# Designing a Minibinder Against MobC, Mutation by Mutation

The target is the plasmid mobilization relaxosome protein MobC, from Bacteria.

Target sequence: MESMGKEPFRVRDRQLKIWVTDYEYKLIQERMKISGSATLREFMLDAATNGFLINVDYSDIKALAYEINKIGNNINQIAHKINSEGLVYKSQIEDVQEDINMIWKLLRSKFYQIP

Starting binder sequence: HKSIIEVLAPPLSKASRLLKELKKAAGDKEKAKSILKKIRKRARAIALYLKGLNGDEEAAKRFRAIIKELE

Co-folded model of the target and the binder:
Amino acid sequence: MESMGKEPFRVRDRQLKIWVTDYEYKLIQERMKISGSATLREFMLDAATNGFLINVDYSDIKALAYEINKIGNNINQIAHKINSEGLVYKSQIEDVQEDINMIWKLLRSKFYQIP
Amino acid sequence: HKSIIEVLAPPLSKASRLLKELKKAAGDKEKAKSILKKIRKRARAIALYLKGLNGDEEAAKRFRAIIKELE
Repeated sequence: MESMGKEPFRVRDRQLKIWVTDYEYKLIQERMKISGSATLREFMLDAATNGFLINVDYSDIKALAYEINKIGNNINQIAHKINSEGLVYKSQIEDVQEDINMIWKLLRSKFYQIP
Repeated sequence: HKSIIEVLAPPLSKASRLLKELKKAAGDKEKAKSILKKIRKRARAIALYLKGLNGDEEAAKRFRAIIKELE
């Protein structure tokens, strides 16, 4: 029976395995490049153990995306009005400004005040 | 490692200034279209940035390209 007991002790002696899609793999690789991590192991351990996403809440990202989507819709409406009538209504401009103001409120309340 | 506010503040600030210009140009169809195009480009960049944060690498690439053009 093999029990030589001479094998070097591994500092990391537990293995984690995950299956990922091609899309997930590409995302992981790009995040690794952005973070400056030299290896996949380093990146994954740092992300999992240090919790470095402190400044971003997924729900807050969704709120920002919602406001940007409203701006996009309002811009499209303005474009159609210009093309069809040659006019821009003040209320349409104000709607876009209000959406931008809401984005500023979200940024100041959720992201700027983290010490 | 720029924060979300550091990344988004420049395009948001410019969009607000462009809205003021659009208001002044409301009677000039071609100028209004030009200004609106600039506003749309910044809104698009912000949307791409947020998609990139949610894992869309193609969107992240496009955001970086657009921001570089806007410099």

No laboratory test stands behind what follows: the structures and the effects on binding are all computed, and whether any of these designs binds in reality is unknown.

## 1. L36V + A43I

Both mutations fall on the binder's second helix. L36 lies against the target's I75, I78 and A79, while A43 only grazes I68, I71 and I75. The double mutant is predicted to bind far more tightly than the start, and both changes carry forward. V36 keeps only A79, but I43 now sits firmly against I71. The larger nonpolar side chain at 43 probably fills space that alanine left open, though the two effects were not separated.

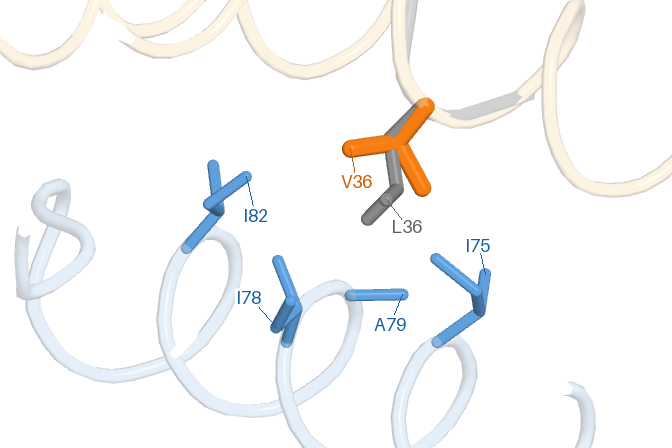
Close-up of L36V near the target's I75, I78, A79 and I82, with the old side chain in gray, the new one in orange and the target's residues in blue. Dashes in these pictures mark polar contacts in a single prediction; some don't hold up in repeat predictions, and the text doesn't count them.

## 2. R44Q + L50Y + L53S

This design changes three more positions on helix 2. R44 has no lasting contact with the target, L50 rests on L64 and A65, and L53 lightly touches Y58 and I61. By the model, the triple mutant is far less likely to bind, so the best design so far stands. The model cannot place any of the three new side chains with confidence, so their contacts can't be read. One plausible factor is polarity: serine at 53 and the hydroxyl of tyrosine at 50 replace purely nonpolar leucines.

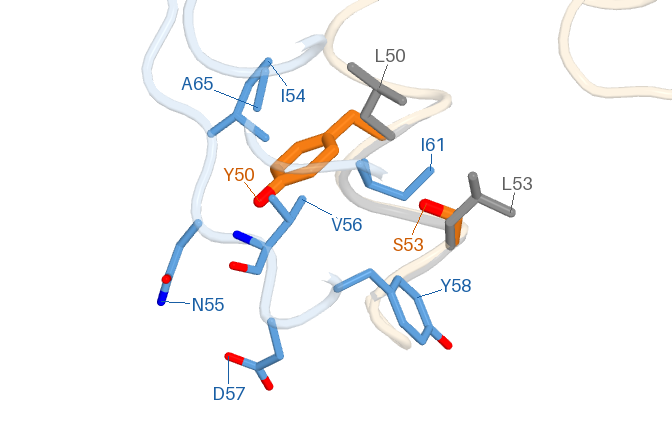
Close-up of L50Y and L53S, laid onto the earlier design's pose, near the target's Y58, I61 and A65.

## 3. L12I + L22E

Here the mutations are on helix 1, where L12 nestles against the target's I103 and W104, and L22 against I93. The design underperforms the best so far in silico by a wide margin and is dropped. The binder shifts in the model: I12 ends up beside E67, E22 beside I78, and neighboring I5 and L19 lose contacts with L107, I93 and Q97. A negative charge at 22, facing a nonpolar surface, is a likely contributor.

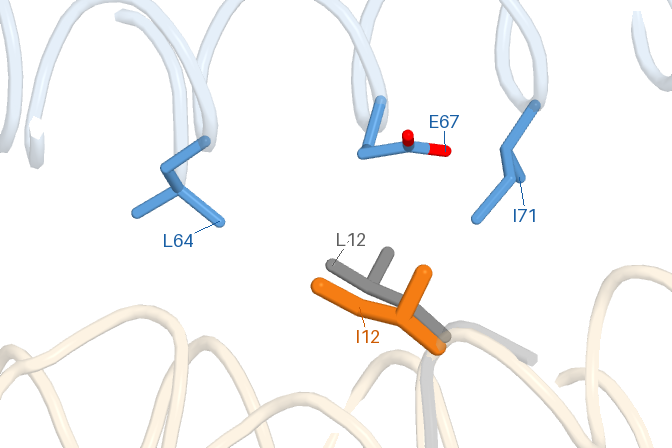
Close-up of L12I, with the old binder laid onto the new pose, near the target's L64, E67 and I71.

## 4. I5L + I43F + L53N

I5, near the start of helix 1, touches the target's L107, F111 and Y112. On helix 2, I43 sits on I71 and L53 grazes Y58 and I61. Predicted binding is much weaker with all three changed, and none is kept. L5 loses F111, and N53 brushes only I61. F43, by contrast, reaches I68, I71, I75 and I100, so more contacts did not mean a better prediction. The bulky aromatic ring may crowd this site.

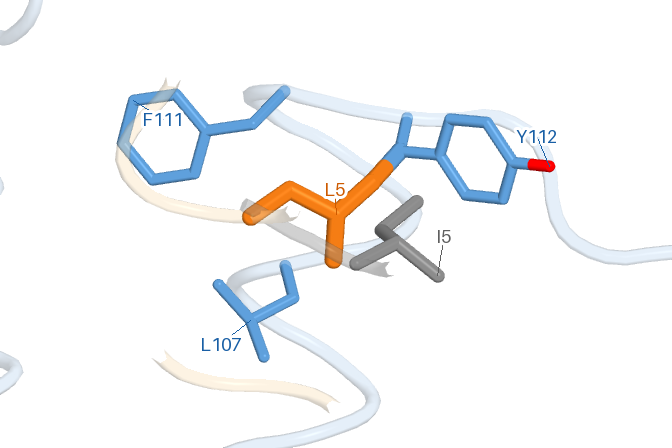
Close-up of I5L near the target's L107, F111 and Y112.

## 5. S16A + K23Q + L53N

On helix 1, S16 skims the target's Q97 and I100, while K23 lies along I93 and forms a salt bridge with E94. L53, on helix 2, has its slight contact with Y58 and I61. The model expects this design to bind far more weakly, and the best stays unchanged. Q23 still rests on I93 but, being uncharged, cannot pair with E94, which may explain part of the drop. A16 grazes only I100, and N53 holds no steady contact. The binder also shifts, gaining some contacts near its third helix.

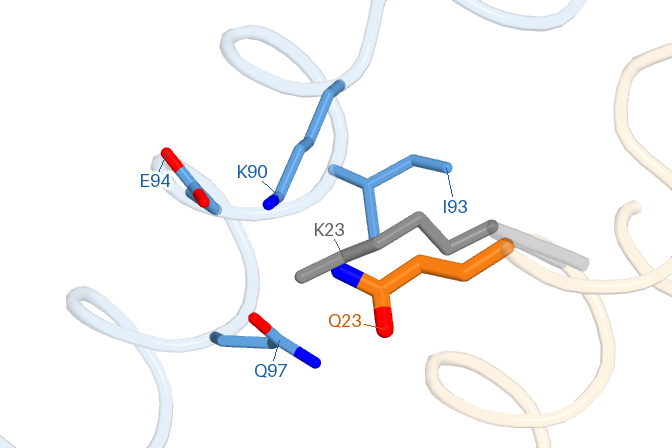
Close-up of K23Q near the target's K90, I93, E94 and Q97.

## 6. L12I + A15G + L53Y

L12 again covers the target's I103 and W104; one turn along, A15 just reaches I100. The third mutation replaces L53, at the edge of Y58 and I61. In silico, the combination falls far short of the best design so far and is set aside. Yet I12 keeps both of its contacts and Y53 settles on I61; only G15 loses its faint touch. These contacts do not explain so large a drop.

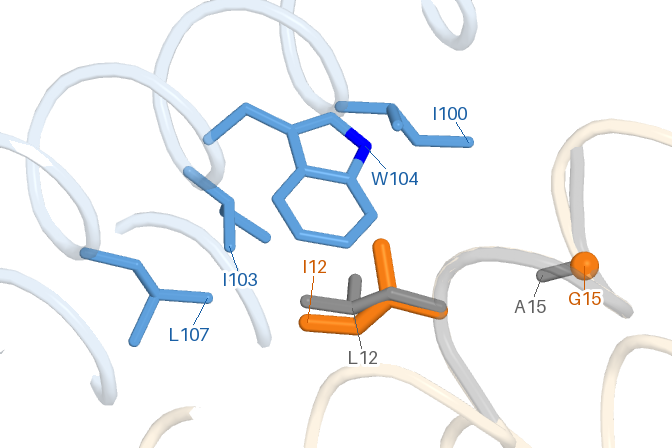
Close-up of L12I and A15G, with the old binder laid onto the new pose, near the target's I100, I103, W104 and L107.

## 7. A9M + K23Y + I46V

A9 and K23 are both on helix 1, the first against the target's W104, the second against I93 and paired with E94. I46, on helix 2, packs against I68. Changing all three makes predicted binding much weaker, and the mutations are discarded. M9 merely grazes W104 despite its greater length, and V46 keeps I68. Y23 lies on K90 and I93, but it lacks the positive charge that matched E94, a probable part of the loss.

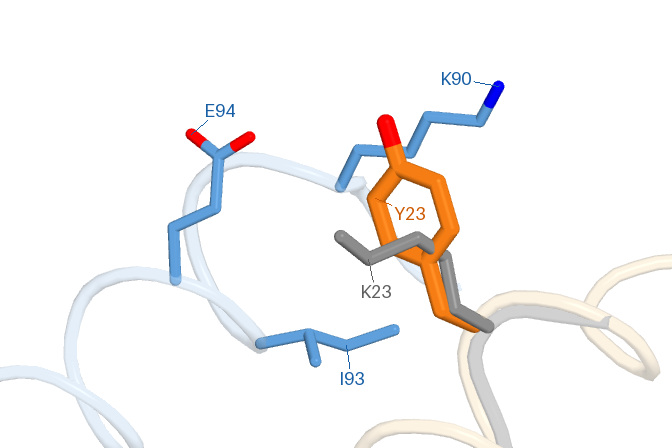
Close-up of K23Y, with the old binder laid onto the new pose, near the target's K90, I93 and E94.

## 8. L12I + S16W + K51F

Two helix 1 positions change: L12, on the target's I103 and W104, and S16, which skims Q97 and I100. K51, late in helix 2, has no steady partner. This design is predicted to bind far more weakly than the best so far, which remains in place. I12 keeps W104 but loses I103. W16 covers Q97, I100 and N101, F51 finds A65, and K23 gains a hydrogen bond to Q97. Tryptophan's size may force the shift seen in the binder's position, offsetting these gains.

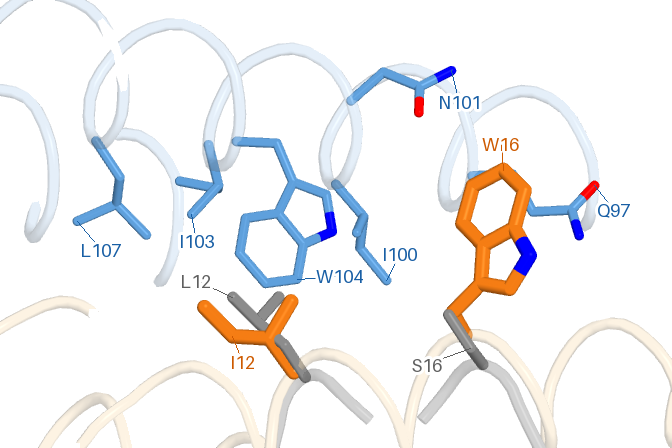
Close-up of L12I and S16W, with the old binder laid onto the new pose, near the target's Q97, I100, I103 and W104.

## 9. S16Q + K29L + N54Y

S16 has its light contact with the target's Q97 and I100. At the start of helix 2, K29 rests on I82 and G86; near that helix's end, N54 just meets Y58. The model sees essentially no change in binding, and the best design so far is retained. Q16 now packs on I100 and W104 and hydrogen-bonds to W104, L29 keeps both old contacts, and Y54 moves onto I61. Meanwhile A32 loses I82 as the binder shifts, so gains and losses may roughly cancel.

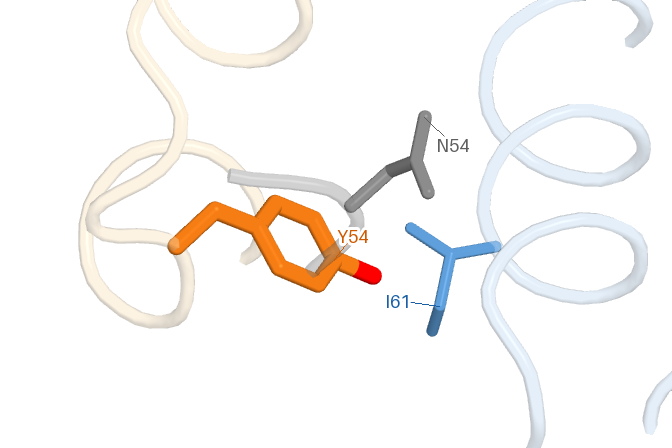
Close-up of N54Y, with the old binder laid onto the new pose, near the target's I61.

## 10. L22Y + A32D + I43F

L22, on helix 1, covers the target's I93. On helix 2, A32 sits against I82 and I43 against I71. The triple mutant is far less likely to bind, by the model, and goes no further. Y22 touches I78 as well as I93, and F43 spreads over I71, V96, I100 and I103. D32, however, leaves I82 for Y89. Aspartate's charge is a poor match for a nonpolar neighbor such as I82, which may contribute.

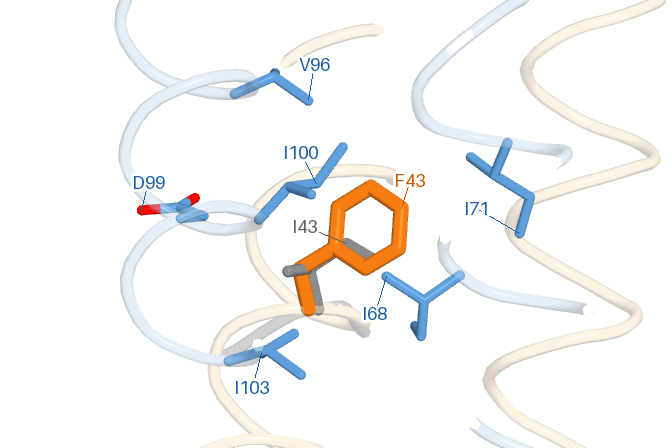
Close-up of I43F, with the old binder laid onto the new pose, near the target's I68, I71, V96, I100 and I103.

## 11. I5M + K51Q + N54M

I5 contacts the target's L107, F111 and Y112 from helix 1. On helix 2, K51 touches nothing steadily and N54 only grazes Y58. This design outperforms the best so far in silico by a clear margin, and all three mutations are kept. M5 gives up F111 but takes in W104 and R108 alongside L107 and Y112. M54 packs on A65, Q51 brushes Y23 and L27, and K23 gains a hydrogen bond to Q97. Long, nonpolar methionines probably suit these largely nonpolar surroundings, although no single mutation can be credited.

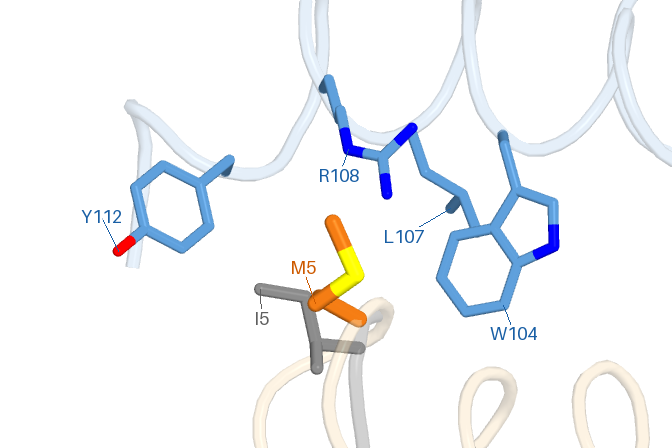
Close-up of I5M, with the old binder laid onto the new pose, near the target's W104, L107, R108 and Y112.

## 12. A26W + V36Q + M54I

A26, in the loop between the first two helices, grazes the target's G86, L87 and V88. V36 lies on A79, and M54 on A65. Predicted binding drops sharply, so the three are rejected. W26 still only skims L87 and V88. Q36 touches A79 and I82, and I54 trades A65 for I61, while K23 loses its hydrogen bond to Q97. Polar glutamine may be a poor fit for the nonpolar patch under position 36.

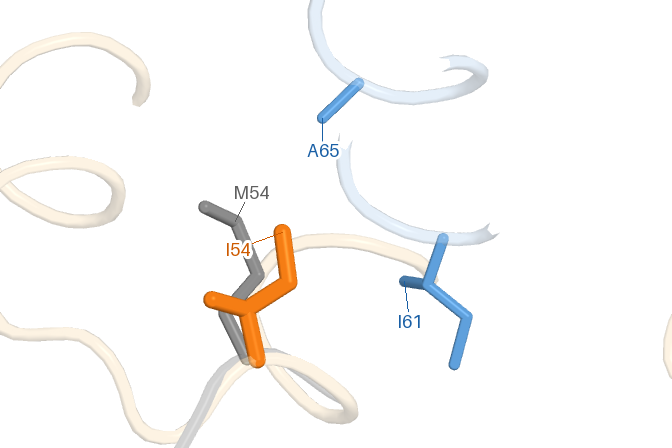
Close-up of M54I, with the old binder laid onto the new pose, near the target's I61 and A65.

## 13. A32T + A47P + I66V

On helix 2, A32 rests on the target's I82 and A47 barely meets I68. I66, on helix 3, packs on N69. With all three replaced, the binder is predicted to hold the target far less tightly, and the best design so far stays. T32 keeps I82 and V66 moves to A65, but P47 loses its contact and L50 lets go of I68. Proline tends to disrupt helices, a likely problem in the middle of helix 2.

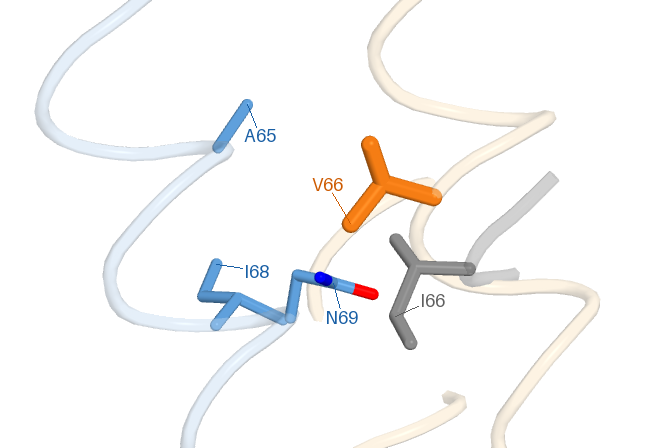
Close-up of I66V, with the old binder laid onto the new pose, near the target's A65, I68 and N69.

## 14. L19M + G55A

L19, on helix 1, spans the target's I93, V96 and Q97. G55, in the loop after helix 2, has a passing contact with Y58. Predicted binding is about level with the best so far, so neither mutation is adopted. M19 and A55 both keep the contacts of the residues they replace, though K23 loses its hydrogen bond to Q97. Leucine and methionine are both nonpolar and similar in size, which fits the flat result.

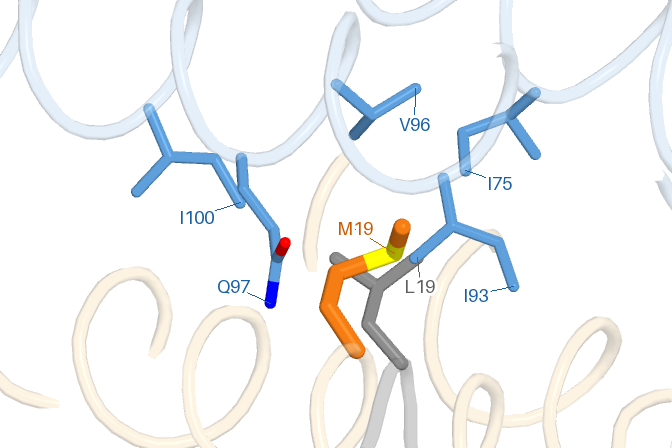
Close-up of L19M near the target's I75, I93, V96, Q97 and I100.

## 15. K14S + A15I + A47Q

K14 and A15 are neighbors on helix 1: the first has no steady contact, and the second grazes the target's I100. A47, on helix 2, just touches I68. By the model, this design is clearly more likely to bind, and it becomes the best so far with all three mutations. I15 packs properly on I100. Q47 lies on I68 and hydrogen-bonds to N69, while S14 still touches nothing. I43 also gains I68, G72 and I75. The larger side chains at 15 and 47 plausibly fill gaps left by alanine, but their shares are unknown.

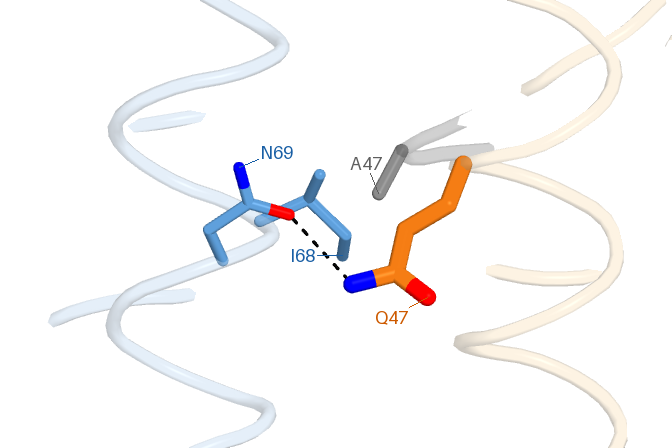
Close-up of A47Q near the target's I68 and N69.

## 16. L19Q + A32G + V36I

L19 covers the target's I93, V96 and Q97 from helix 1, while A32 and V36 on helix 2 meet I82 and A79. The design underperforms in silico, by a plain rather than a large margin, and is not kept. Q19 hydrogen-bonds to Q97 and holds V96 but loses I93; G32 only skims I82. I36 adds I75 to A79, yet K23 loses its salt bridge with E94. Trading nonpolar leucine for polar glutamine beside I93 may be part of the cost.

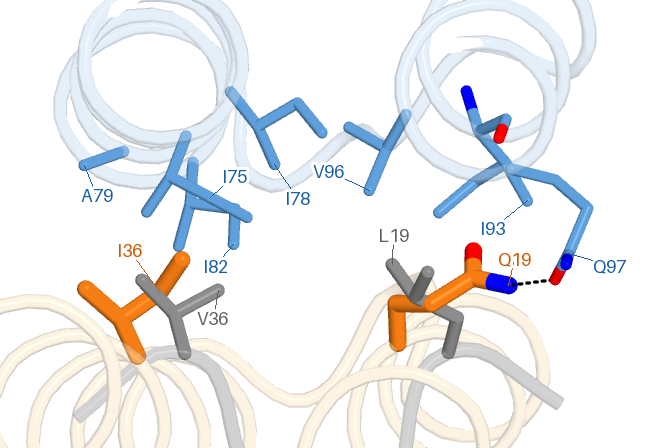
Close-up of L19Q and V36I near the target's I75, A79, I93, V96 and Q97.

## 17. L8Q + I46L

L8, on helix 1, packs on the target's L107, and I46, on helix 2, on I68. The pair is predicted to bind far more weakly, leaving the best design so far unchanged. L46 holds on to I68, but Q8 has no steady contact. Around it, I4 loses F111, M5 loses R108 and A9 loses W104. A polar side chain probably fits poorly at this greasy end of the interface.

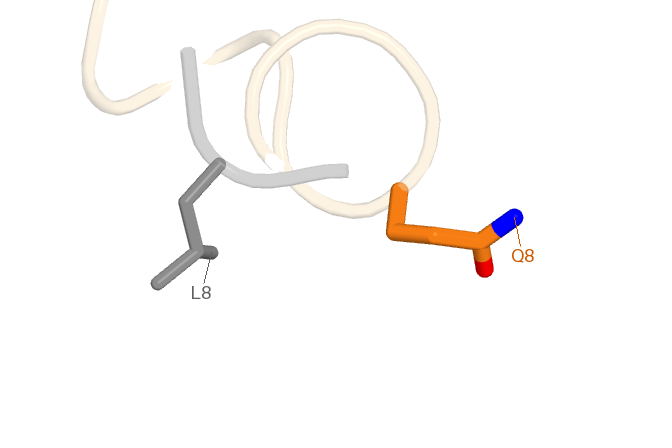
Close-up of L8Q, with the old binder laid onto the new pose and no target residue close enough to be drawn.

## The final design

The overall best is the design from section 15. It differs from the start by I5M, K14S, A15I, L36V, A43I, A47Q, K51Q and N54M, and is predicted to bind far more tightly.

Final binder sequence: HKSIMEVLAPPLSSISRLLKELKKAAGDKEKAKSIVKKIRKRIRAIQLYLQGLMGDEEAAKRFRAIIKELE

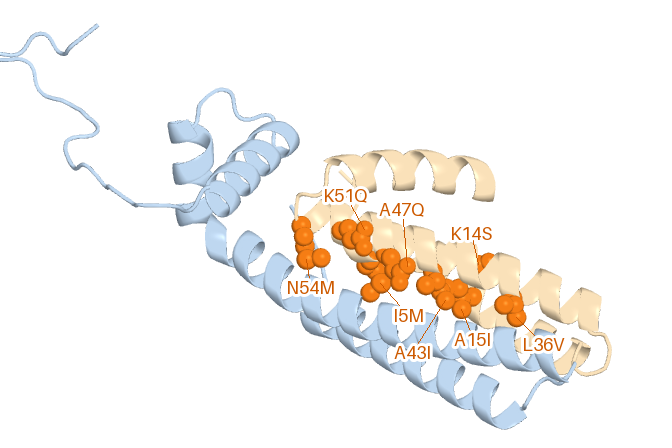
The whole final complex, with the target in pale blue, the binder in pale orange and the side chains that differ from the start as orange spheres.

## What this target wants from a binder

The predictions favor two helices laid over a largely nonpolar surface. The binder's helix 1 covers the target from I93 to F111 through I4, M5, L8, A9, L12, I15, L19 and L22. Its helix 2 covers I61 to I82 through A32, V36, I39, I43, I46, L50, L53 and M54.

Most of these positions call for nonpolar side chains of fitting size. At 43, isoleucine came in with a large gain, while both designs with phenylalanine fell far behind. At 12, leucine looks safest, since every design with isoleucine did much worse, always alongside other changes. Position 19 tolerates methionine, but glutamine appeared in a weaker design. Small alanine seems to suit position 32, where aspartate, threonine and glycine all featured in losing combinations.

Polar groups appear useful where they have a partner. K23 can pair with the target's E94, and both designs that replaced it were predicted to be much weaker. Q47 can reach N69.

What the predictions advise against is charge or polarity facing the nonpolar patches, proline within helix 2, and bulk added merely to gain contacts. Because the mutations were tested in groups, these are leanings rather than proven rules for single positions.